A binder at this site on a SnoaL-like domain-containing protein from Mycobacteriales had to cover exposed nonpolar side chains while accommodating the charged groups and polar loop backbone around them. All structures were computed, and each outcome was deduced from a model's assessment of the interface rather than measured.

Target sequence: MQGWEIDVREQVRQTLSDYTAATDRFDLHALAGCFAPDGVLEFTGGVEPLKGPAAIEAGLGSAMARDPDPHRQAPTHVRHHVSSIRFGSVNRDRVEVSSYFAVHTDVGLDHWGRYRDVLVEGDGRWLFAHRRITVDAFAAASLMR

Starting minibinder, 63 residues: SDARASLRALFYYYGLYLRDGKATSPEDRRKFIEAYERVIASGVDEDYFADLKRVYREMLAMQ

Modelled complex:
Amino acid sequence: MQGWEIDVREQVRQTLSDYTAATDRFDLHALAGCFAPDGVLEFTGGVEPLKGPAAIEAGLGSAMARDPDPHRQAPTHVRHHVSSIRFGSVNRDRVEVSSYFAVHTDVGLDHWGRYRDVLVEGDGRWLFAHRRITVDAFAAASLMR
Amino acid sequence: SDARASLRALFYYYGLYLRDGKATSPEDRRKFIEAYERVIASGVDEDYFADLKRVYREMLAMQ
């Protein structure tokens, strides 16, 4: 493996981690900053894809602004555990990568699924051109359905 | 618990701000401020929630 490819793989891993850290802090502004200007956030299952950081931030904010249910608990912590990171094509300006996520909250294992990602390089940064999120299951006690 | 109810309210009004920005109503801004202060009073680390802290300061400046 060439040195440039090692550097690319490590920078991509950094962006995967930056997204995770932002999500776990509920920092939707920093999360949106992980995307390229025309980057797309997509959820499998019929929600319109969100294009560009501004639309991503506002769209996730809208999802967070659901009417309160007095019988539904809010999580006091969220931890995304990303694993089985598998690189597909790796080029100097474009990378394909997939992974699993498992989310723990106050209830333990809350939900889990898959990321399918494309990242691009611009001005020394690796940013999502596309992140497709598939939630495979929610625990019955999930706080984040 | 009171902490969980405050977190639920905080994230709801934070989401409204991220959706609406400066068009957020004065009442919704006040609700965010109240929820944030209750969460911080419960011992939550402000620096861990840096964007909530940024929004809180912005909303105080609008009062």

The binder's first helix lay across the target's Phe26, Leu28 and Met64 and reached the loop around Gln73. The binder loop leading into helix 3 met target residues Asp24 to Asp27.

Trial 1 made Gly15→Thr in helix 1, where glycine only grazed the target's Gly61, Ser62, Met64 and Ala65. The variant was predicted to bind far worse than the start, which remained the working design. It could not be placed reliably on the target, probably because the two helices left no room for a branched side chain.

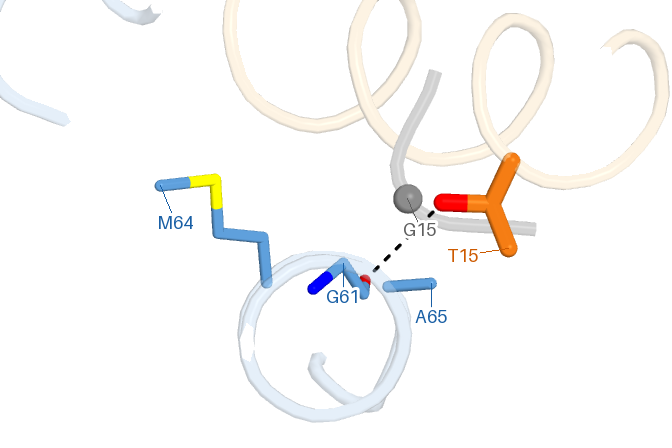
Gly15→Thr beside target Gly61, Met64 and Ala65, with the old side chain gray, the new one orange and target residues blue. Throughout, dashed lines are the polar contacts of just the one model drawn; the text follows the consensus of the predictions, so the two can differ.

Trial 2 paired Leu7→Asp with Arg19→Gln, at helix 1 positions that rested on the target's Thr76 and Ser62, respectively. Predicted binding was worse, and both edits were dropped. No dependable pose emerged. Putting a carboxylate into a packed position may have been costly, but neither edit was tested alone.

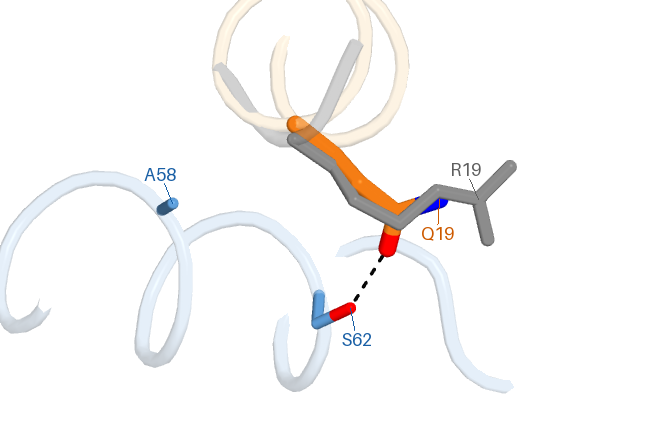
Arg19→Gln near target Ala58 and Ser62.

Trial 3 tried Phe11→Asn in helix 1, replacing a ring that lay against the target's Phe26 and Met64. The variant was predicted to bind about as well and was not adopted. Asparagine touched both partners, while binder Tyr14 traded target Met64 for Leu28. An aromatic ring appeared unnecessary at position 11.

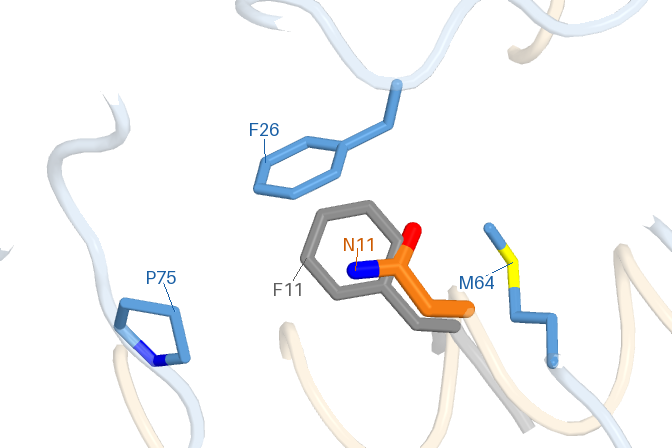
Phe11→Asn with target Phe26, Met64 and Pro75.

Trial 4 introduced Leu18→Tyr near the end of helix 1, where leucine contacted the target's Leu28, Glu57 and Gly61. Predicted to bind far better, this became the working design. Tyrosine lay along target Glu57, Ala58, Gly61 and Ser62 and hydrogen-bonded to Glu57, suggesting that this stretch of small residues suited a flat ring with a polar tip. Elsewhere, binder Arg4 exchanged its hydrogen bond to target Gln73 for a backbone bond with Ala74, and binder Tyr48 lost its bond to target Asp24.

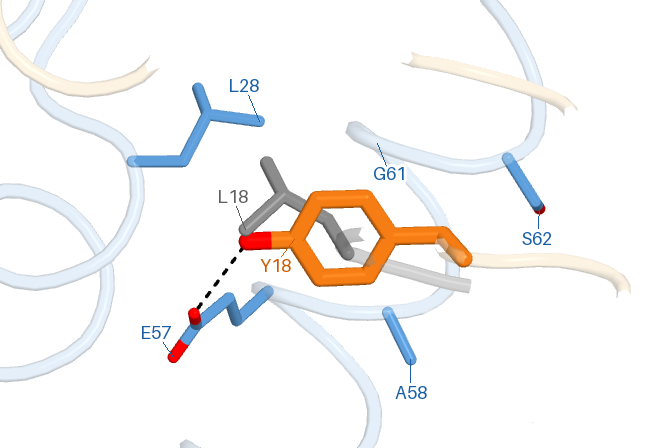
Leu18→Tyr among target Leu28, Glu57, Ala58, Gly61 and Ser62.

Trial 5 combined Val44→Thr and Phe49→His in the loop with Asp51→Asn and Arg54→Lys in helix 3. Phe49 touched target Thr76 and shared a backbone hydrogen bond with Arg25. Binder Asp51 bonded likewise to target Phe26, close to the acidic Asp27 and Glu57. Binder Val44 and Arg54 only brushed the target. The set was predicted to bind worse and was discarded. Both backbone bonds disappeared, a plausible cause, and among the new residues only Asn51 held a steady contact, with target Asp27.

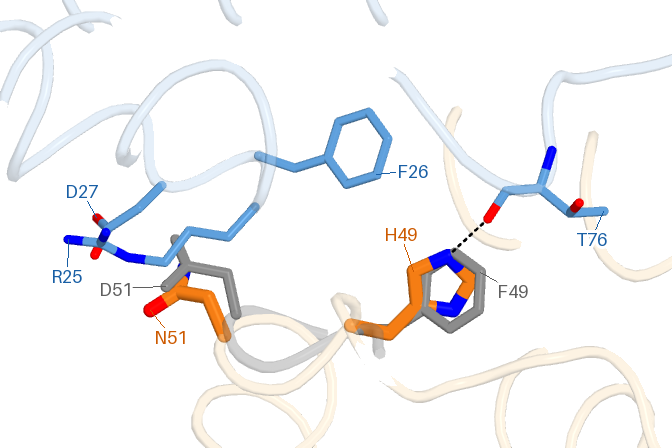
Asp51→Asn and Phe49→His with target Arg25, Phe26, Asp27 and Thr76.

Trial 6 made Asp47→His at a loop position in marginal contact with the target's Arg25. Binding was predicted to be far worse, so aspartate stayed. Histidine found no stable partner, and binder Arg8 and Tyr14 lost contacts. The local contacts did not explain so large an effect, though the acid may have offered longer-range attraction to the target's arginines.

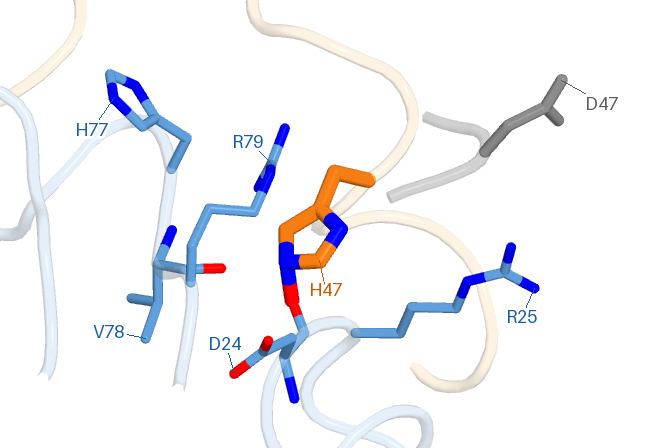
Asp47→His near target Asp24, Arg25, His77, Val78 and Arg79.

Trial 7 tested Tyr12→Lys in helix 1, where the ring covered the target's Ala65. The variant was predicted to bind far worse and was set aside. Its placement was uncertain, but a charged, flexible chain would probably make a poor cover for that methyl group.

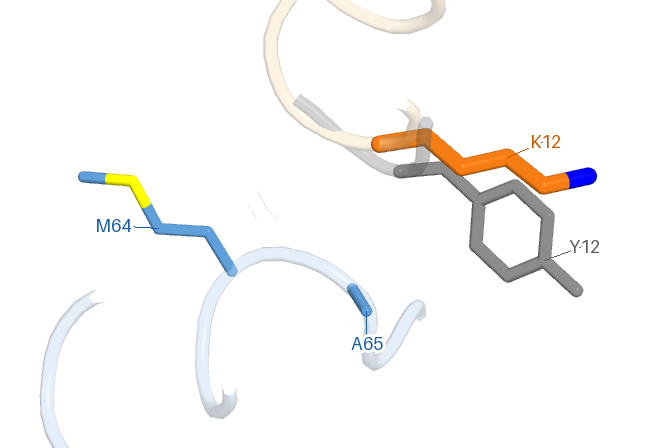
Tyr12→Lys beside target Met64 and Ala65.

Trial 8 made Tyr14→Lys, at a helix 1 position nestled among the target's Phe26, Leu28, Gly61 and Met64. Predicted binding was far worse, and the edit was rejected. There was no trustworthy pose to inspect. The likely penalty was burying a charge in the site's most hydrophobic patch.

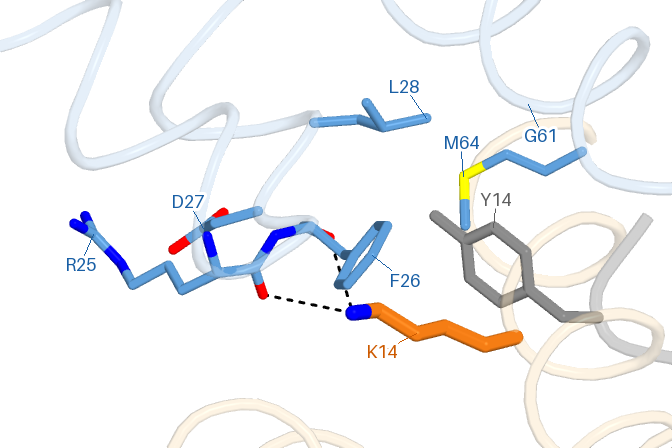
Tyr14→Lys with target Phe26, Leu28, Gly61, Met64 and their neighbours.

Trial 9 grouped Arg4→Met, Leu16→Val, Tyr48→Val and Arg54→Trp. In helix 1, Arg4 formed a salt bridge with target Asp106 and contacted Gln73, Ala74 and Leu143, while binder Leu16 touched target Ala65. The other two made only glancing contact. This combination was predicted to bind far worse and was not kept. It gave no reliable pose; the missing salt bridge was one suspect, but the four edits could not be separated.

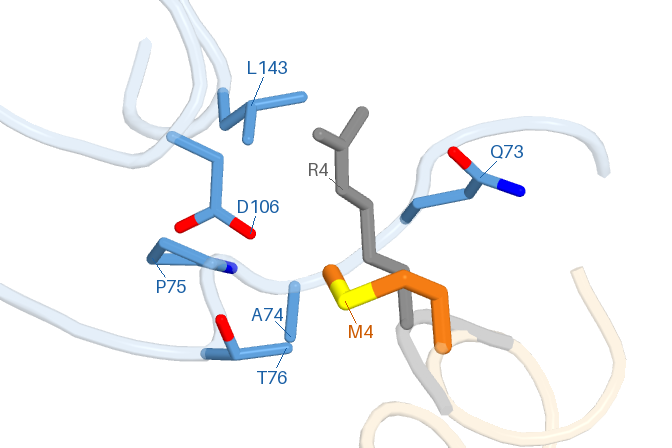
Arg4→Met near target Gln73, Ala74, Asp106 and Leu143.

Trial 10 tried Tyr18→Met, replacing the ring that spanned target Glu57 to Ser62 and bonded to Glu57. The variant was predicted to bind worse, so tyrosine remained. Methionine reached target Leu28 and Glu57 but gave up the hydrogen bond and the rest of the helical surface, which probably accounted for the decline.

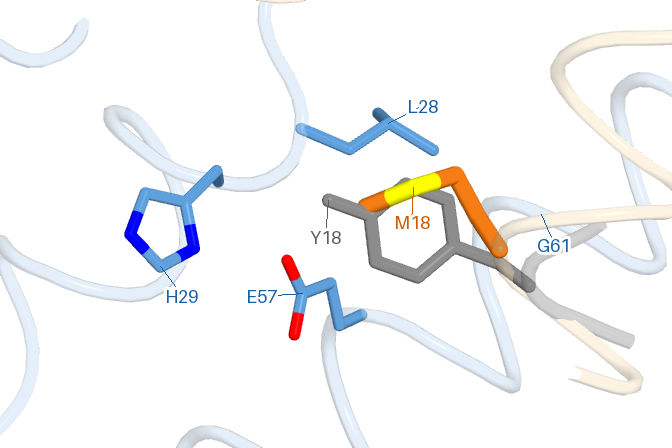
Tyr18→Met with target Leu28, His29, Glu57 and Gly61.

Trial 11 made Ala50→Val at the start of helix 3, where alanine touched target Asp27 and shared a backbone hydrogen bond with Arg25. Binding was predicted to be better, and valine joined the working design. It preserved both interactions and also leaned against target Arg25, so a little extra buried surface was the likely benefit.

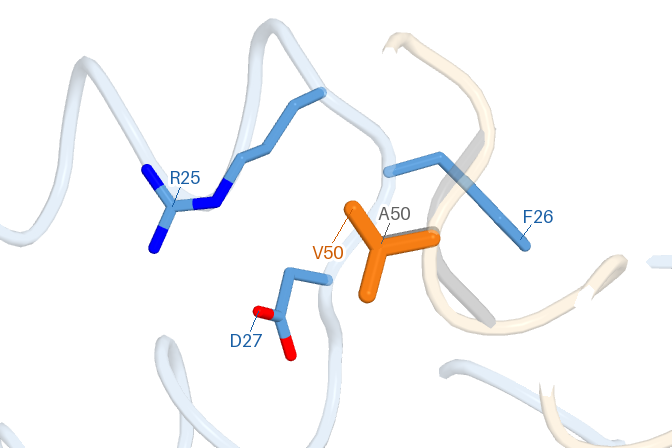
Ala50→Val beside target Arg25, Phe26 and Asp27.

Trial 12, Tyr18→Phe, removed just the hydroxyl from the residue bonded to target Glu57. The result was predicted to bind far worse and was discarded. Phenylalanine still touched Glu57 but lost the bond and its contacts with target Ala58, Gly61 and Ser62. Together with leucine and methionine, this suggested that nonpolar bulk was insufficient and that the hydroxyl held the ring in place.

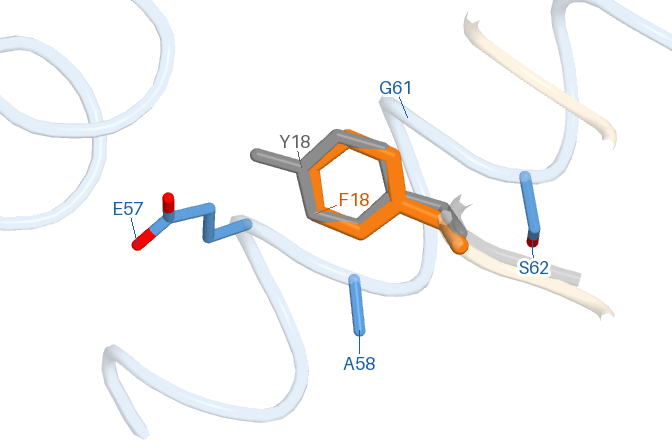
Tyr18→Phe with target Glu57, Ala58, Gly61 and Ser62.

Trial 13 combined Ser1→Asn, Arg8→Lys, Tyr12→Leu and Phe49→Asn. The terminal serine skimmed target Gln73, and Arg8 in helix 1 bonded to the target's Asp67 backbone and touched Arg72 and Gln73. Binder Tyr12 covered target Ala65, and binder Phe49 met target Arg25 and Thr76. Predicted binding was far worse, and none was retained. Yet Lys8 formed a salt bridge with target Asp67, Leu12 still met Ala65, and Asn49 bonded to the Arg25 backbone. These contacts offered little explanation, although binder Arg4 lost its backbone bond and its packing against target Asp106 and Leu143.

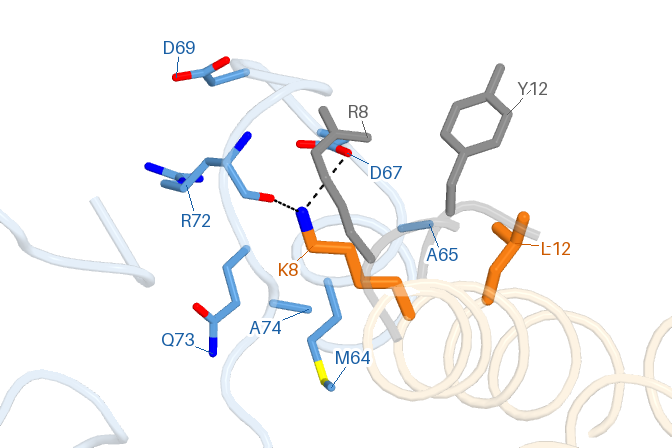
Arg8→Lys and Tyr12→Leu near target Ala65, Asp67, Arg72, Gln73 and Ala74.

Trial 14 paired Tyr14→Phe, in the target's hydrophobic patch, with Tyr48→Asn, at a loop position loosely touching target Asp24, Arg25, Phe26 and Arg79. The pair was predicted to bind better and was carried forward. Phe14 stayed against target Phe26, Leu28 and Met64, while Asn48 hydrogen-bonded to the target's Thr76 backbone and Arg79 and touched His77. A less polar ring, a closer-fitting loop or both could have helped.

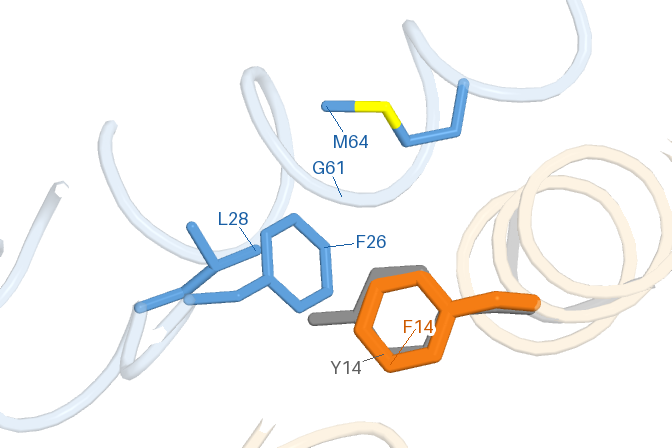
Tyr14→Phe among target Phe26, Leu28, Gly61 and Met64.

Trial 15 tested Phe11→Met, where the ring now contacted the target's Phe26, Met64 and Ala74. Predicted binding was essentially unchanged, and the working design kept phenylalanine. Methionine touched only Phe26, while binder Leu7 picked up target Ala74 and binder Phe49 reached Phe26. As with asparagine, nearby residues seemed able to adjust.

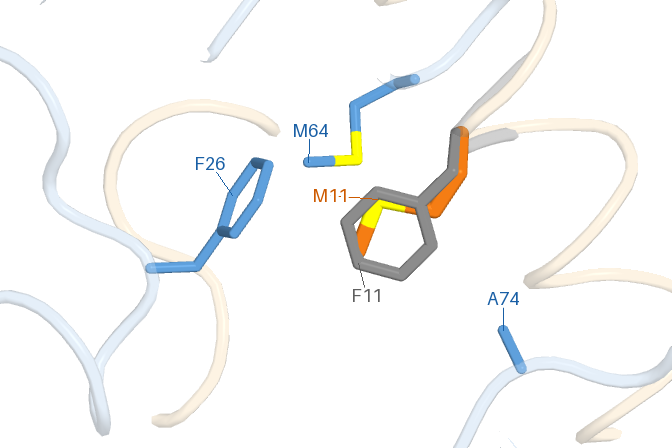
Phe11→Met with target Phe26, Met64 and Ala74.

Trial 16 brought together Ala5→Thr and Phe11→Met in helix 1 with Asp51→Ser and Arg57→Glu in helix 3. Ala5 scarcely reached target Gln73, Phe11 sat as before, and binder Arg57 had no steady contact. Asp51 bonded to the backbone of target Phe26 and Leu28 but lay near the target's Asp27 and Glu57. The variant was predicted to bind better and became the working design. Thr5 hydrogen-bonded to target Gln73, and Ser51 kept the backbone bonds without the negative charge. Met11 touched target Phe26 and Met64, while binder Glu57 found no partner. The added bond and reduced repulsion were plausible reasons, but neither was isolated, and trial 5 had also removed that charge without a net gain.

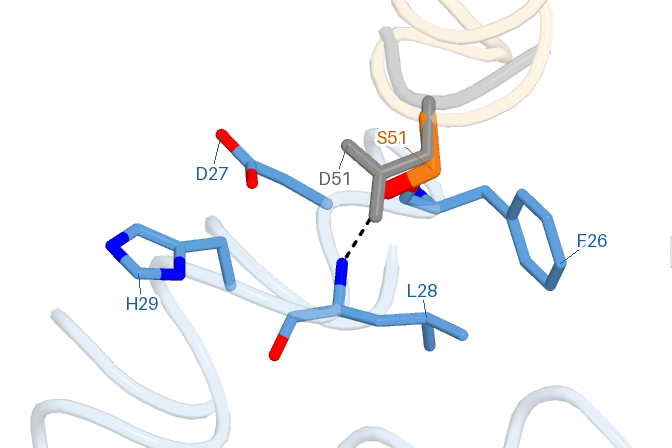
Asp51→Ser beside target Phe26, Asp27, Leu28 and His29.

That design was the best overall and was predicted to bind far better than the start, with a confidently modelled interface. It carried Ala5→Thr, Phe11→Met, Tyr14→Phe, Leu18→Tyr, Tyr48→Asn, Ala50→Val, Asp51→Ser and Arg57→Glu.

Final sequence: SDARTSLRALMYYFGLYYRDGKATSPEDRRKFIEAYERVIASGVDEDNFVSLKRVYEEMLAMQ

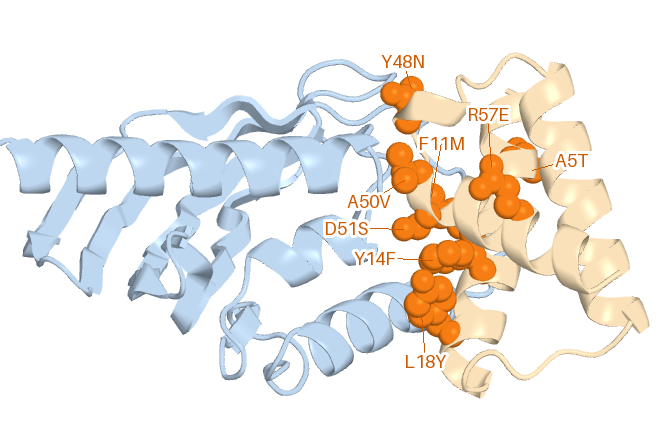
The final complex, with the target pale blue, the binder pale orange and side chains that differ from the start as orange spheres.

In the binder's first helix, the predictions favored tyrosine at 18 to bond with target Glu57, glycine at 15 where the helices met, and aromatic rings at 12 and 14 over the target's nonpolar surface. Position 11 was tolerant. At the loop and the start of helix 3, they favored aspartate at 47, valine at 50 and a backbone able to pair with target Arg25 and Phe26. Support for binder Arg4, Thr5, Leu7, Arg8, Asn48, Phe49 and Ser51 was less direct, coming only from grouped edits. The clearest changes to avoid for predicted binding were lysine at 12 or 14, threonine at 15, histidine at 47 and loss of the hydroxyl at 18.